An arginine on a β-strand gives this site its character: it offers a positive charge and a long side chain in the middle of an otherwise mixed surface. The target is 4-hydroxybenzoyl-CoA thioesterase from Betaproteobacteria, and the chain shown may be one domain of it. The binder is a 76-residue miniprotein. Every structure and every verdict here is a computer prediction, and no experiment stands behind any of them.

Target sequence: MPSVNESAPGTFSFPVRVYYEDTDTAGVVYYAGYLRFLERGRTEWLRALGVGQFRLAQEAGIVFAVRSLNIEYLKPARLDDVLTVLTELTLPGRAQVTLKQRIERDGETLVEASVRIACLNTKTMKPAALPAALRNKMGAS

Starting binder: SREARVEFFDENGRPKGEPQTVRRRDIFYVILAMFEEKGVRSAKITYRDAAGREREEILKFEPRKKGSFSLYFVSS

Predicted starting complex, target first:
Amino acid sequence: MPSVNESAPGTFSFPVRVYYEDTDTAGVVYYAGYLRFLERGRTEWLRALGVGQFRLAQEAGIVFAVRSLNIEYLKPARLDDVLTVLTELTLPGRAQVTLKQRIERDGETLVEASVRIACLNTKTMKPAALPAALRNKMGAS
Amino acid sequence: SREARVEFFDENGRPKGEPQTVRRRDIFYVILAMFEEKGVRSAKITYRDAAGREREEILKFEPRKKGSFSLYFVSS
């Protein structure tokens, strides 16, 4: 009996339902739809670590941006599926991090991805150090 | 600026579709939509920084067989 909470330590999970806007006329999720699901997973992962991205931009003057993405589509998701987006830190860093993500349906992996994210100054869009408190939380989780 | 002008290109460097003005955070999603629809392989992203200087970045989309691909920025 699979469970979304049987992930390895340090893996964050977030549920997503597939809606019409995510699919083509045959009810199959567009490639871009999976990226939206992965992004939601990353957003909620940061929120669980205490990071509201709007507040971070306003108060610390930094924003996170994807610098690269490698993704493999193994099996399609369809309209009304309930998916689990899994997110795990694989490479920490001062101004960027690398995450491993996957999307599952009923314990079956549909999508795997590796995502490199940079911390940027909101005004210059140049690299900035991750806030120390956040970096520590990433290492502790 | 938080917005950027995005021009799309096929694998031969020829323009595909009309340029768009988008939020910088949405660029990956817009490029994938253009890939699915128009066969886009790269995008030139132009925006002005806080000092008013024009900046240009190139985002590449590298499809692979077996339903995989990479997206990455090649300049800064």

That arginine is the target's Arg67. The binder's Glu57 forms a salt bridge with it, and Phe73 lies against it while pairing backbone to backbone. Phe73 belongs to the binder's last strand, residues 68 to 73, which runs along the target strand from Val66 to Tyr73. The binder's first helix, with Phe28, Tyr29, Leu32 and Glu36, covers the target helix around Tyr31, Leu35 and Arg36. Its loop at Ala50 meets the target's Lys123. The starting binder is the first running best.

## R24L, R25A, V40A and S70T

This mutant is predicted to be damaging, so the running best stays. Ser70, on the last strand, hydrogen-bonds to the target's Asn70, and Arg24, on the helix, just reaches Met125. Arg25 and Val40 have no lasting contact. The mutant's predicted placement is too uncertain to read, and four edits together leave the cause open.

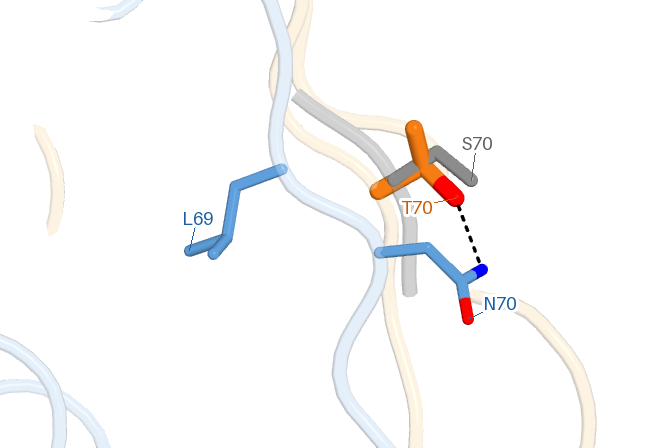
Close-up of S70T, old side chain gray and new one orange, beside the target's Leu69 and Asn70 in blue. In every panel, a dashed line is a polar contact in that particular model; a bond that most other predictions lack is treated as absent in the text.

## R24L

Alone, this edit is predicted to be damaging, and the running best is unchanged. A leucine might seem a good partner for the target's Met125, which Arg24 only grazes. The model gives no dependable placement for the mutant, and the old contact is too slight to explain the loss.

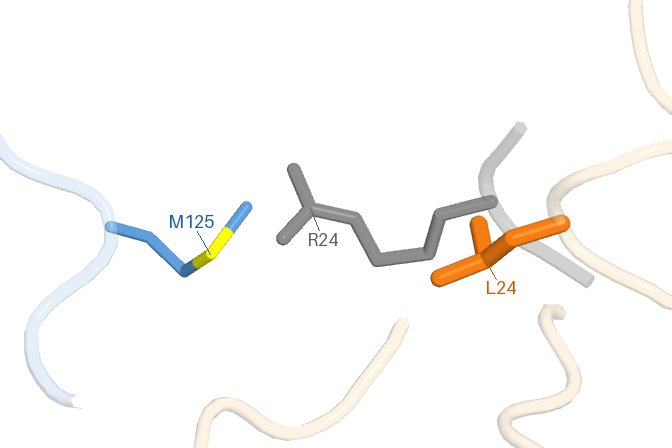
Close-up of R24L near the target's Met125.

## Y29K, D49E, R55Q and S70P

The combination is predicted to be damaging and is not kept. In the running best, the helix residue Tyr29 lies against the target's Leu35, Arg36 and Glu39. Asp49 brushes Lys123, Arg55 sits near the like-charged Lys126, and Ser70 hydrogen-bonds to Asn70. The new contacts cannot be read reliably. Lysine probably suits position 29 poorly, since it swaps an aromatic ring for a positive charge near Arg36, but no edit is isolated.

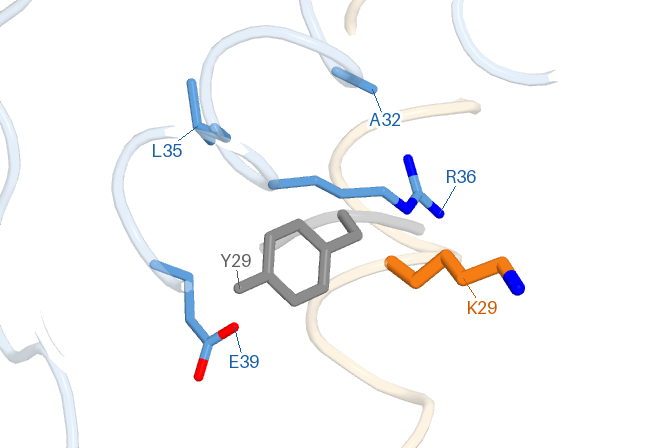
Close-up of Y29K, laid onto the earlier design's pose, with the target's Ala32, Leu35, Arg36 and Glu39.

## A51E

This loop edit is predicted to be advantageous, and the mutant becomes the running best. Ala51 has no lasting contact, whereas Glu51 lightly meets the target's Lys123. Opposite charges are a plausible reason for the gain. Elsewhere, Glu36 no longer lies against Tyr31.

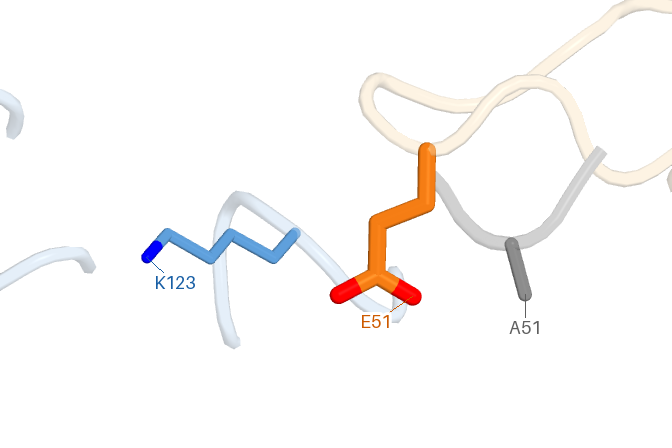
Close-up of A51E beside the target's Lys123.

## A50L

One position earlier in the loop, this edit is predicted to be damaging, and Ala50 stays. Ala50 rests against the target's Lys123. With leucine the predicted placement becomes unreliable, so the contacts do not show why a larger side chain fares worse here.

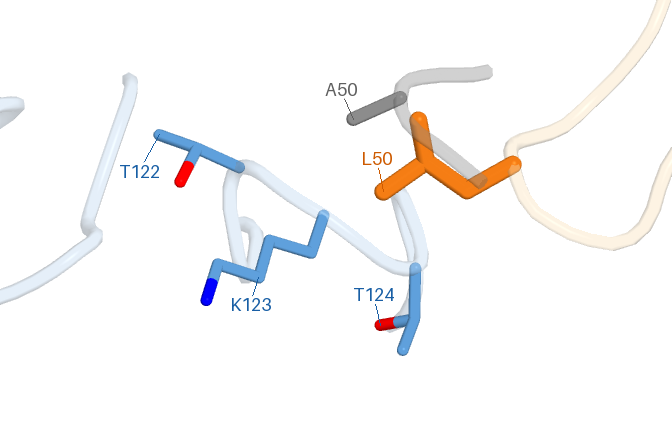
Close-up of A50L with the target's Thr122, Lys123 and Thr124.

## D26Q, F28Y, L32I and S68A

Together these edits are predicted to be strongly damaging, and none is kept. On the helix, Phe28 lies against the target's Leu35, Val66 and Leu69, while Leu32 covers Ala32 and Leu35. Ser68, on the last strand, touches Glu72, and Asp26 has no lasting contact. The mutant's own contacts are unclear. Tyrosine's added hydroxyl may be unwelcome among Phe28's nonpolar neighbors, though the edits cannot be separated.

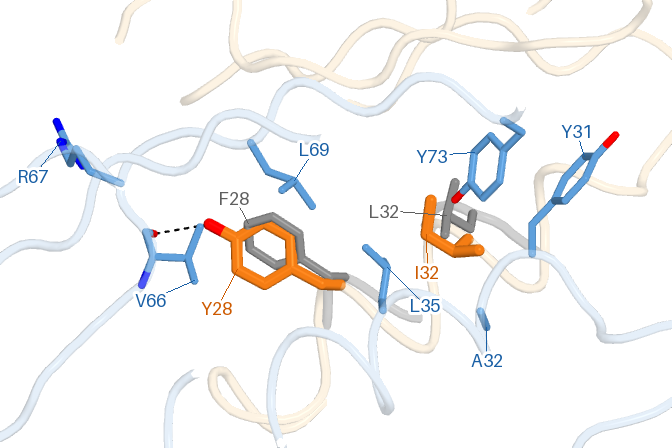
Close-up of F28Y and L32I with the target's Tyr31, Ala32, Leu35, Val66, Arg67, Leu69 and Tyr73.

## R55H and R64H

This pair is predicted to be advantageous and is carried forward. Arg55, on the fourth strand, sits near the target's Lys126, a like charge. His55 instead hydrogen-bonds through its side chain to the backbone of Thr124. Arg64 loses a slight touch on Asn70. Nearby, Tyr47 now reaches Met125 and Asp49 reaches Thr124. Easing the repulsion near Lys126 may help, but the two edits are not tested apart.

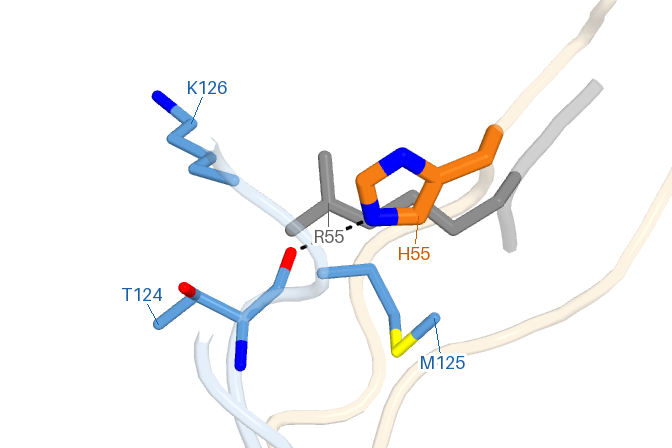
Close-up of R55H with the target's Thr124, Met125 and Lys126.

## F69Y and F73N

The mutant is predicted to be strongly damaging, so both phenylalanines stay. Each pairs through its backbone with the target strand, Phe69 with Ile71 and Phe73 with Arg67. Their rings cover Ile71 and Tyr73 in the first case and Arg67 in the second. No trustworthy placement emerges for the mutant. Asparagine, small and polar, probably covers Arg67 less well than phenylalanine, but F69Y could share the blame.

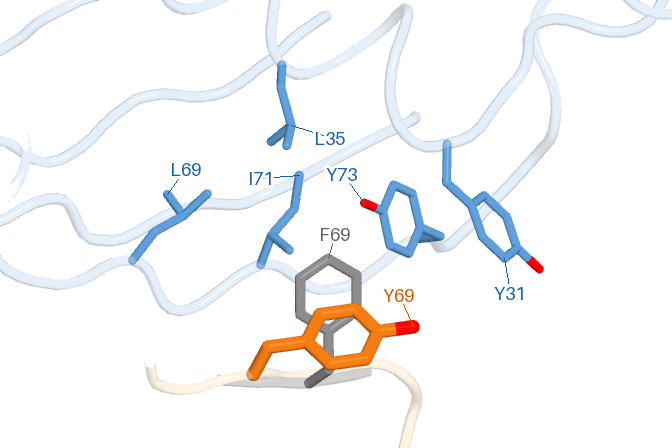
Close-up of F69Y with the target's Tyr31, Leu35, Leu69, Ile71 and Tyr73.

## Y29M and D49E

These edits are predicted to be strongly damaging and are dropped. Tyr29 lies against the target's Leu35 and Arg36 and hydrogen-bonds to Glu39, while Met29 touches only Ala32. Asp49 meets Lys123 and Thr124, and Glu49 holds neither. Tyr47 also loses Met125, and Ala50 loses Lys123. Position 29 has now failed with both lysine and methionine, each time in company, which may reflect the missing aromatic ring.

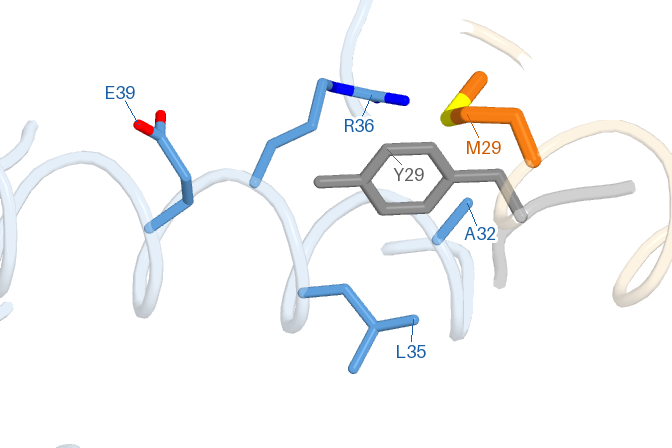
Close-up of Y29M with the target's Ala32, Leu35, Arg36 and Glu39.

## E51L and L71Q

Both edits are set aside, because the mutant is predicted to be strongly damaging. Glu51 lightly touches the target's Lys123 and Thr124. Leu71, on the last strand, pairs by backbone with Leu69 and rests its side chain there. The mutant's contacts cannot be trusted. A polar glutamine is likely a poorer match for Leu69, yet the loss of Glu51's charge could matter too.

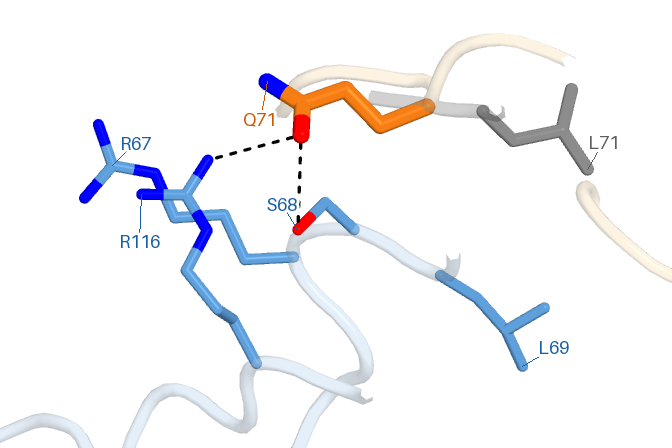
Close-up of L71Q with the target's Arg67, Ser68, Leu69 and Arg116.

## R2I and L71M

This mutant is predicted to be highly advantageous and becomes the running best. Arg2, in a loop near the start of the chain, has no lasting contact, but Ile2 settles against the target's Met125. Met71 keeps both the backbone pairing and the side-chain contact with Leu69. Phe28 also gains Ser68, while Arg24 comes near the like-charged Arg67. A nonpolar match at Met125 is a plausible source of the gain, though the edits are not separated.

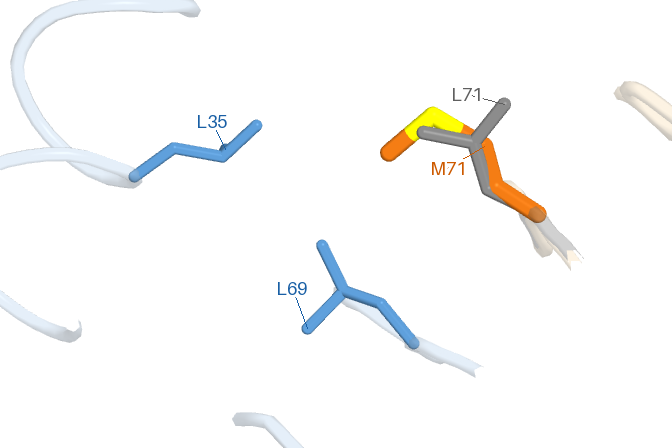
Close-up of L71M with the target's Leu35 and Leu69.

## I27V, E37R, K44R and F61L

The set is predicted to be advantageous, and all four edits are carried forward. None of these positions has a lasting contact with the target, before or after. Changes appear elsewhere: Asp26 gains a salt bridge with the target's Arg36, Arg23 comes near that same arginine, and Tyr29 gives up Leu35 and its hydrogen bond to Glu39 for Ala32. The new salt bridge may contribute, but the contacts do not explain how these edits bring it about.

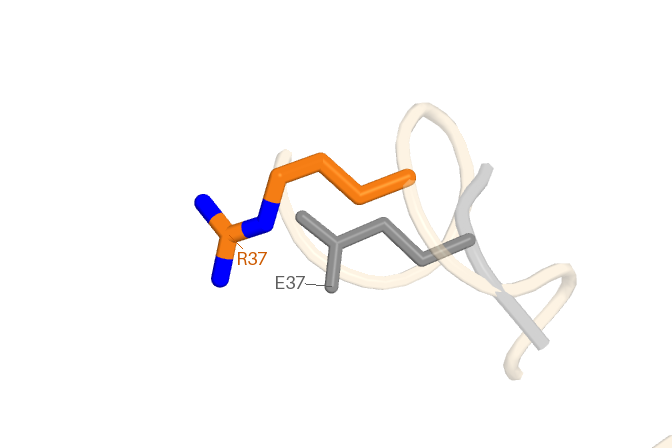
Close-up of E37R, where no target residue is close enough to be drawn.

## H55M, F69Y, S70E and M71F

Predicted to be strongly damaging, this mutant leaves the running best in place. His55 gives up its hydrogen bond to the target's Thr124 backbone, which methionine's side chain cannot replace. Glu70 touches Asn70 without the hydrogen bond Ser70 makes. Tyr69 keeps all of Phe69's contacts, and Phe71 even adds one with Leu69. Farther off, Ile2 loses Met125 and Asp26 loses Arg36, while Tyr29 regains Leu35. The harm cannot be assigned to one edit.

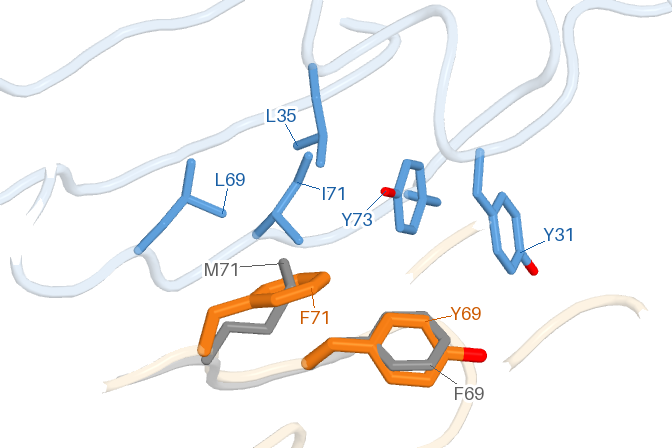
Close-up of F69Y and M71F with the target's Tyr31, Leu35, Leu69, Ile71 and Tyr73.

## D26W, G67A, S68V and M71Y

This combination is also predicted to be strongly damaging and is not kept. Asp26 holds a salt bridge with the target's Arg36, Gly67 and Met71 pair by backbone with Tyr73 and Leu69, and Ser68 skims Ile71 and Glu72. The mutant has no placement worth interpreting. Tryptophan carries no charge to answer Arg36, a likely cost, but three other edits come with it.

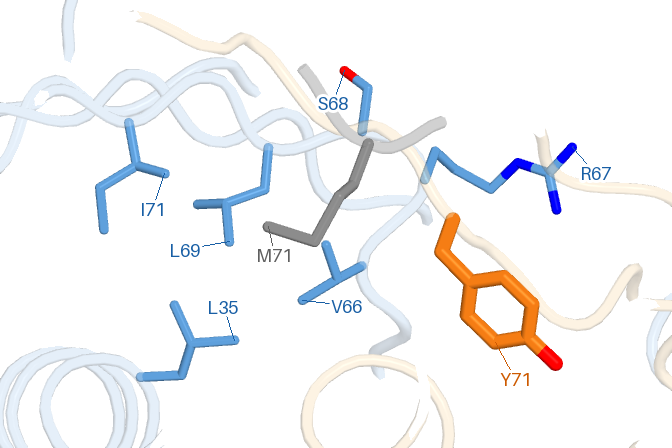
Close-up of M71Y, laid onto the earlier design's pose, with the target's Leu35, Val66, Arg67, Ser68, Leu69 and Ile71.

## A50L and S68R

This pair is predicted to be tolerated, with about no change, and the running best stays as it is. Leu50 keeps both the backbone pairing and the side-chain contact with the target's Lys123. Arg68 lies against Glu72, a sensible match of opposite charges, and Glu51 adds Thr124. A50L looked harmful alone in an earlier background, so its effect may depend on its surroundings or on S68R.

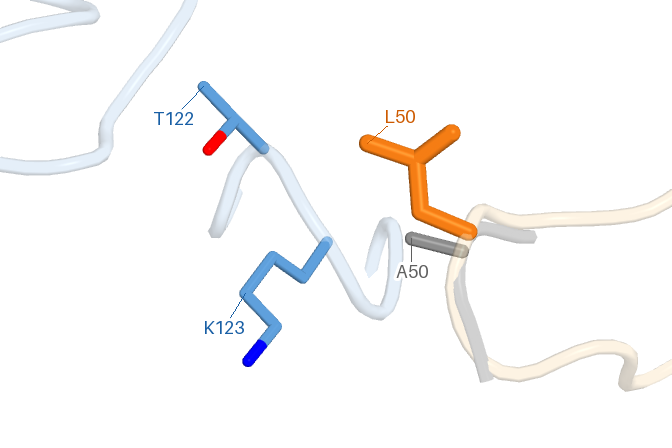
Close-up of A50L with the target's Thr122 and Lys123.

## I2L and L32V

The mutant is predicted to be damaging, and neither edit is kept. Leu2 loses the contact Ile2 has with the target's Met125, although both are nonpolar. Val32 still meets Tyr31, Ala32 and Leu35. Phe28 loses Ser68 and Leu69, and Tyr29 gains Leu35. The lost contacts fit the outcome, but do not show which edit is responsible.

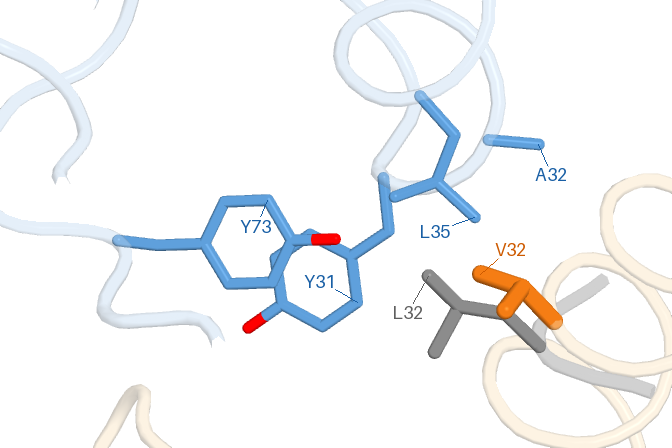
Close-up of L32V with the target's Tyr31, Ala32, Leu35 and Tyr73.

## The best design

The overall best is the mutant that added I27V, E37R, K44R and F61L to the earlier gains: A51E, R55H, R64H, R2I and L71M. It is predicted to be far better than the starting binder.

Final binder: SIEARVEFFDENGRPKGEPQTVRRRDVFYVILAMFERKGVRSARITYRDAEGREHEEILKLEPHKKGSFSMYFVSS

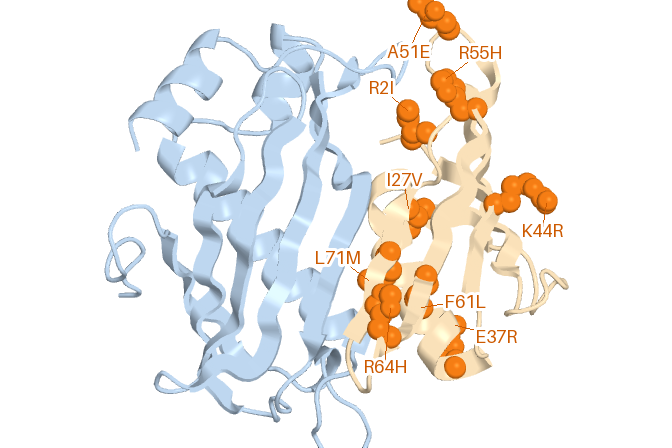
The whole final complex, target pale blue and binder pale orange, with side chains that differ from the start shown as orange spheres.

## What this target wants from a binder

The predictions favor a last strand that pairs with the target from Arg67 to Tyr73. Phenylalanine at 69 and 73 and a nonpolar residue at 71 serve it well. Methionine is the best-supported choice at 71, while the mutants with glutamine, phenylalanine or tyrosine there all do worse, always alongside other edits. Serine at 70 keeps a hydrogen bond to Asn70, and every mutant that replaces it fares worse, again in company.

On the helix, the favored pattern is Phe28 and Leu32 against the nonpolar surface, Tyr29 beside Arg36, and an acid at 26 to answer that arginine. Arg24 is worth keeping: replacing it with leucine hurts even alone, for reasons the contacts do not show.

Around the target's loop from Lys123 to Lys126, the predictions favor Glu51, the one gain traced to a single edit. His55, which bonds to the Thr124 backbone, and Ile2, against Met125, also belong to improved designs. Avoid adding positive charge near Lys126 or Arg36, and treat leucine at 50 with caution. Finally, edits away from the interface deserve a trial, since one such set is predicted to help without touching the target.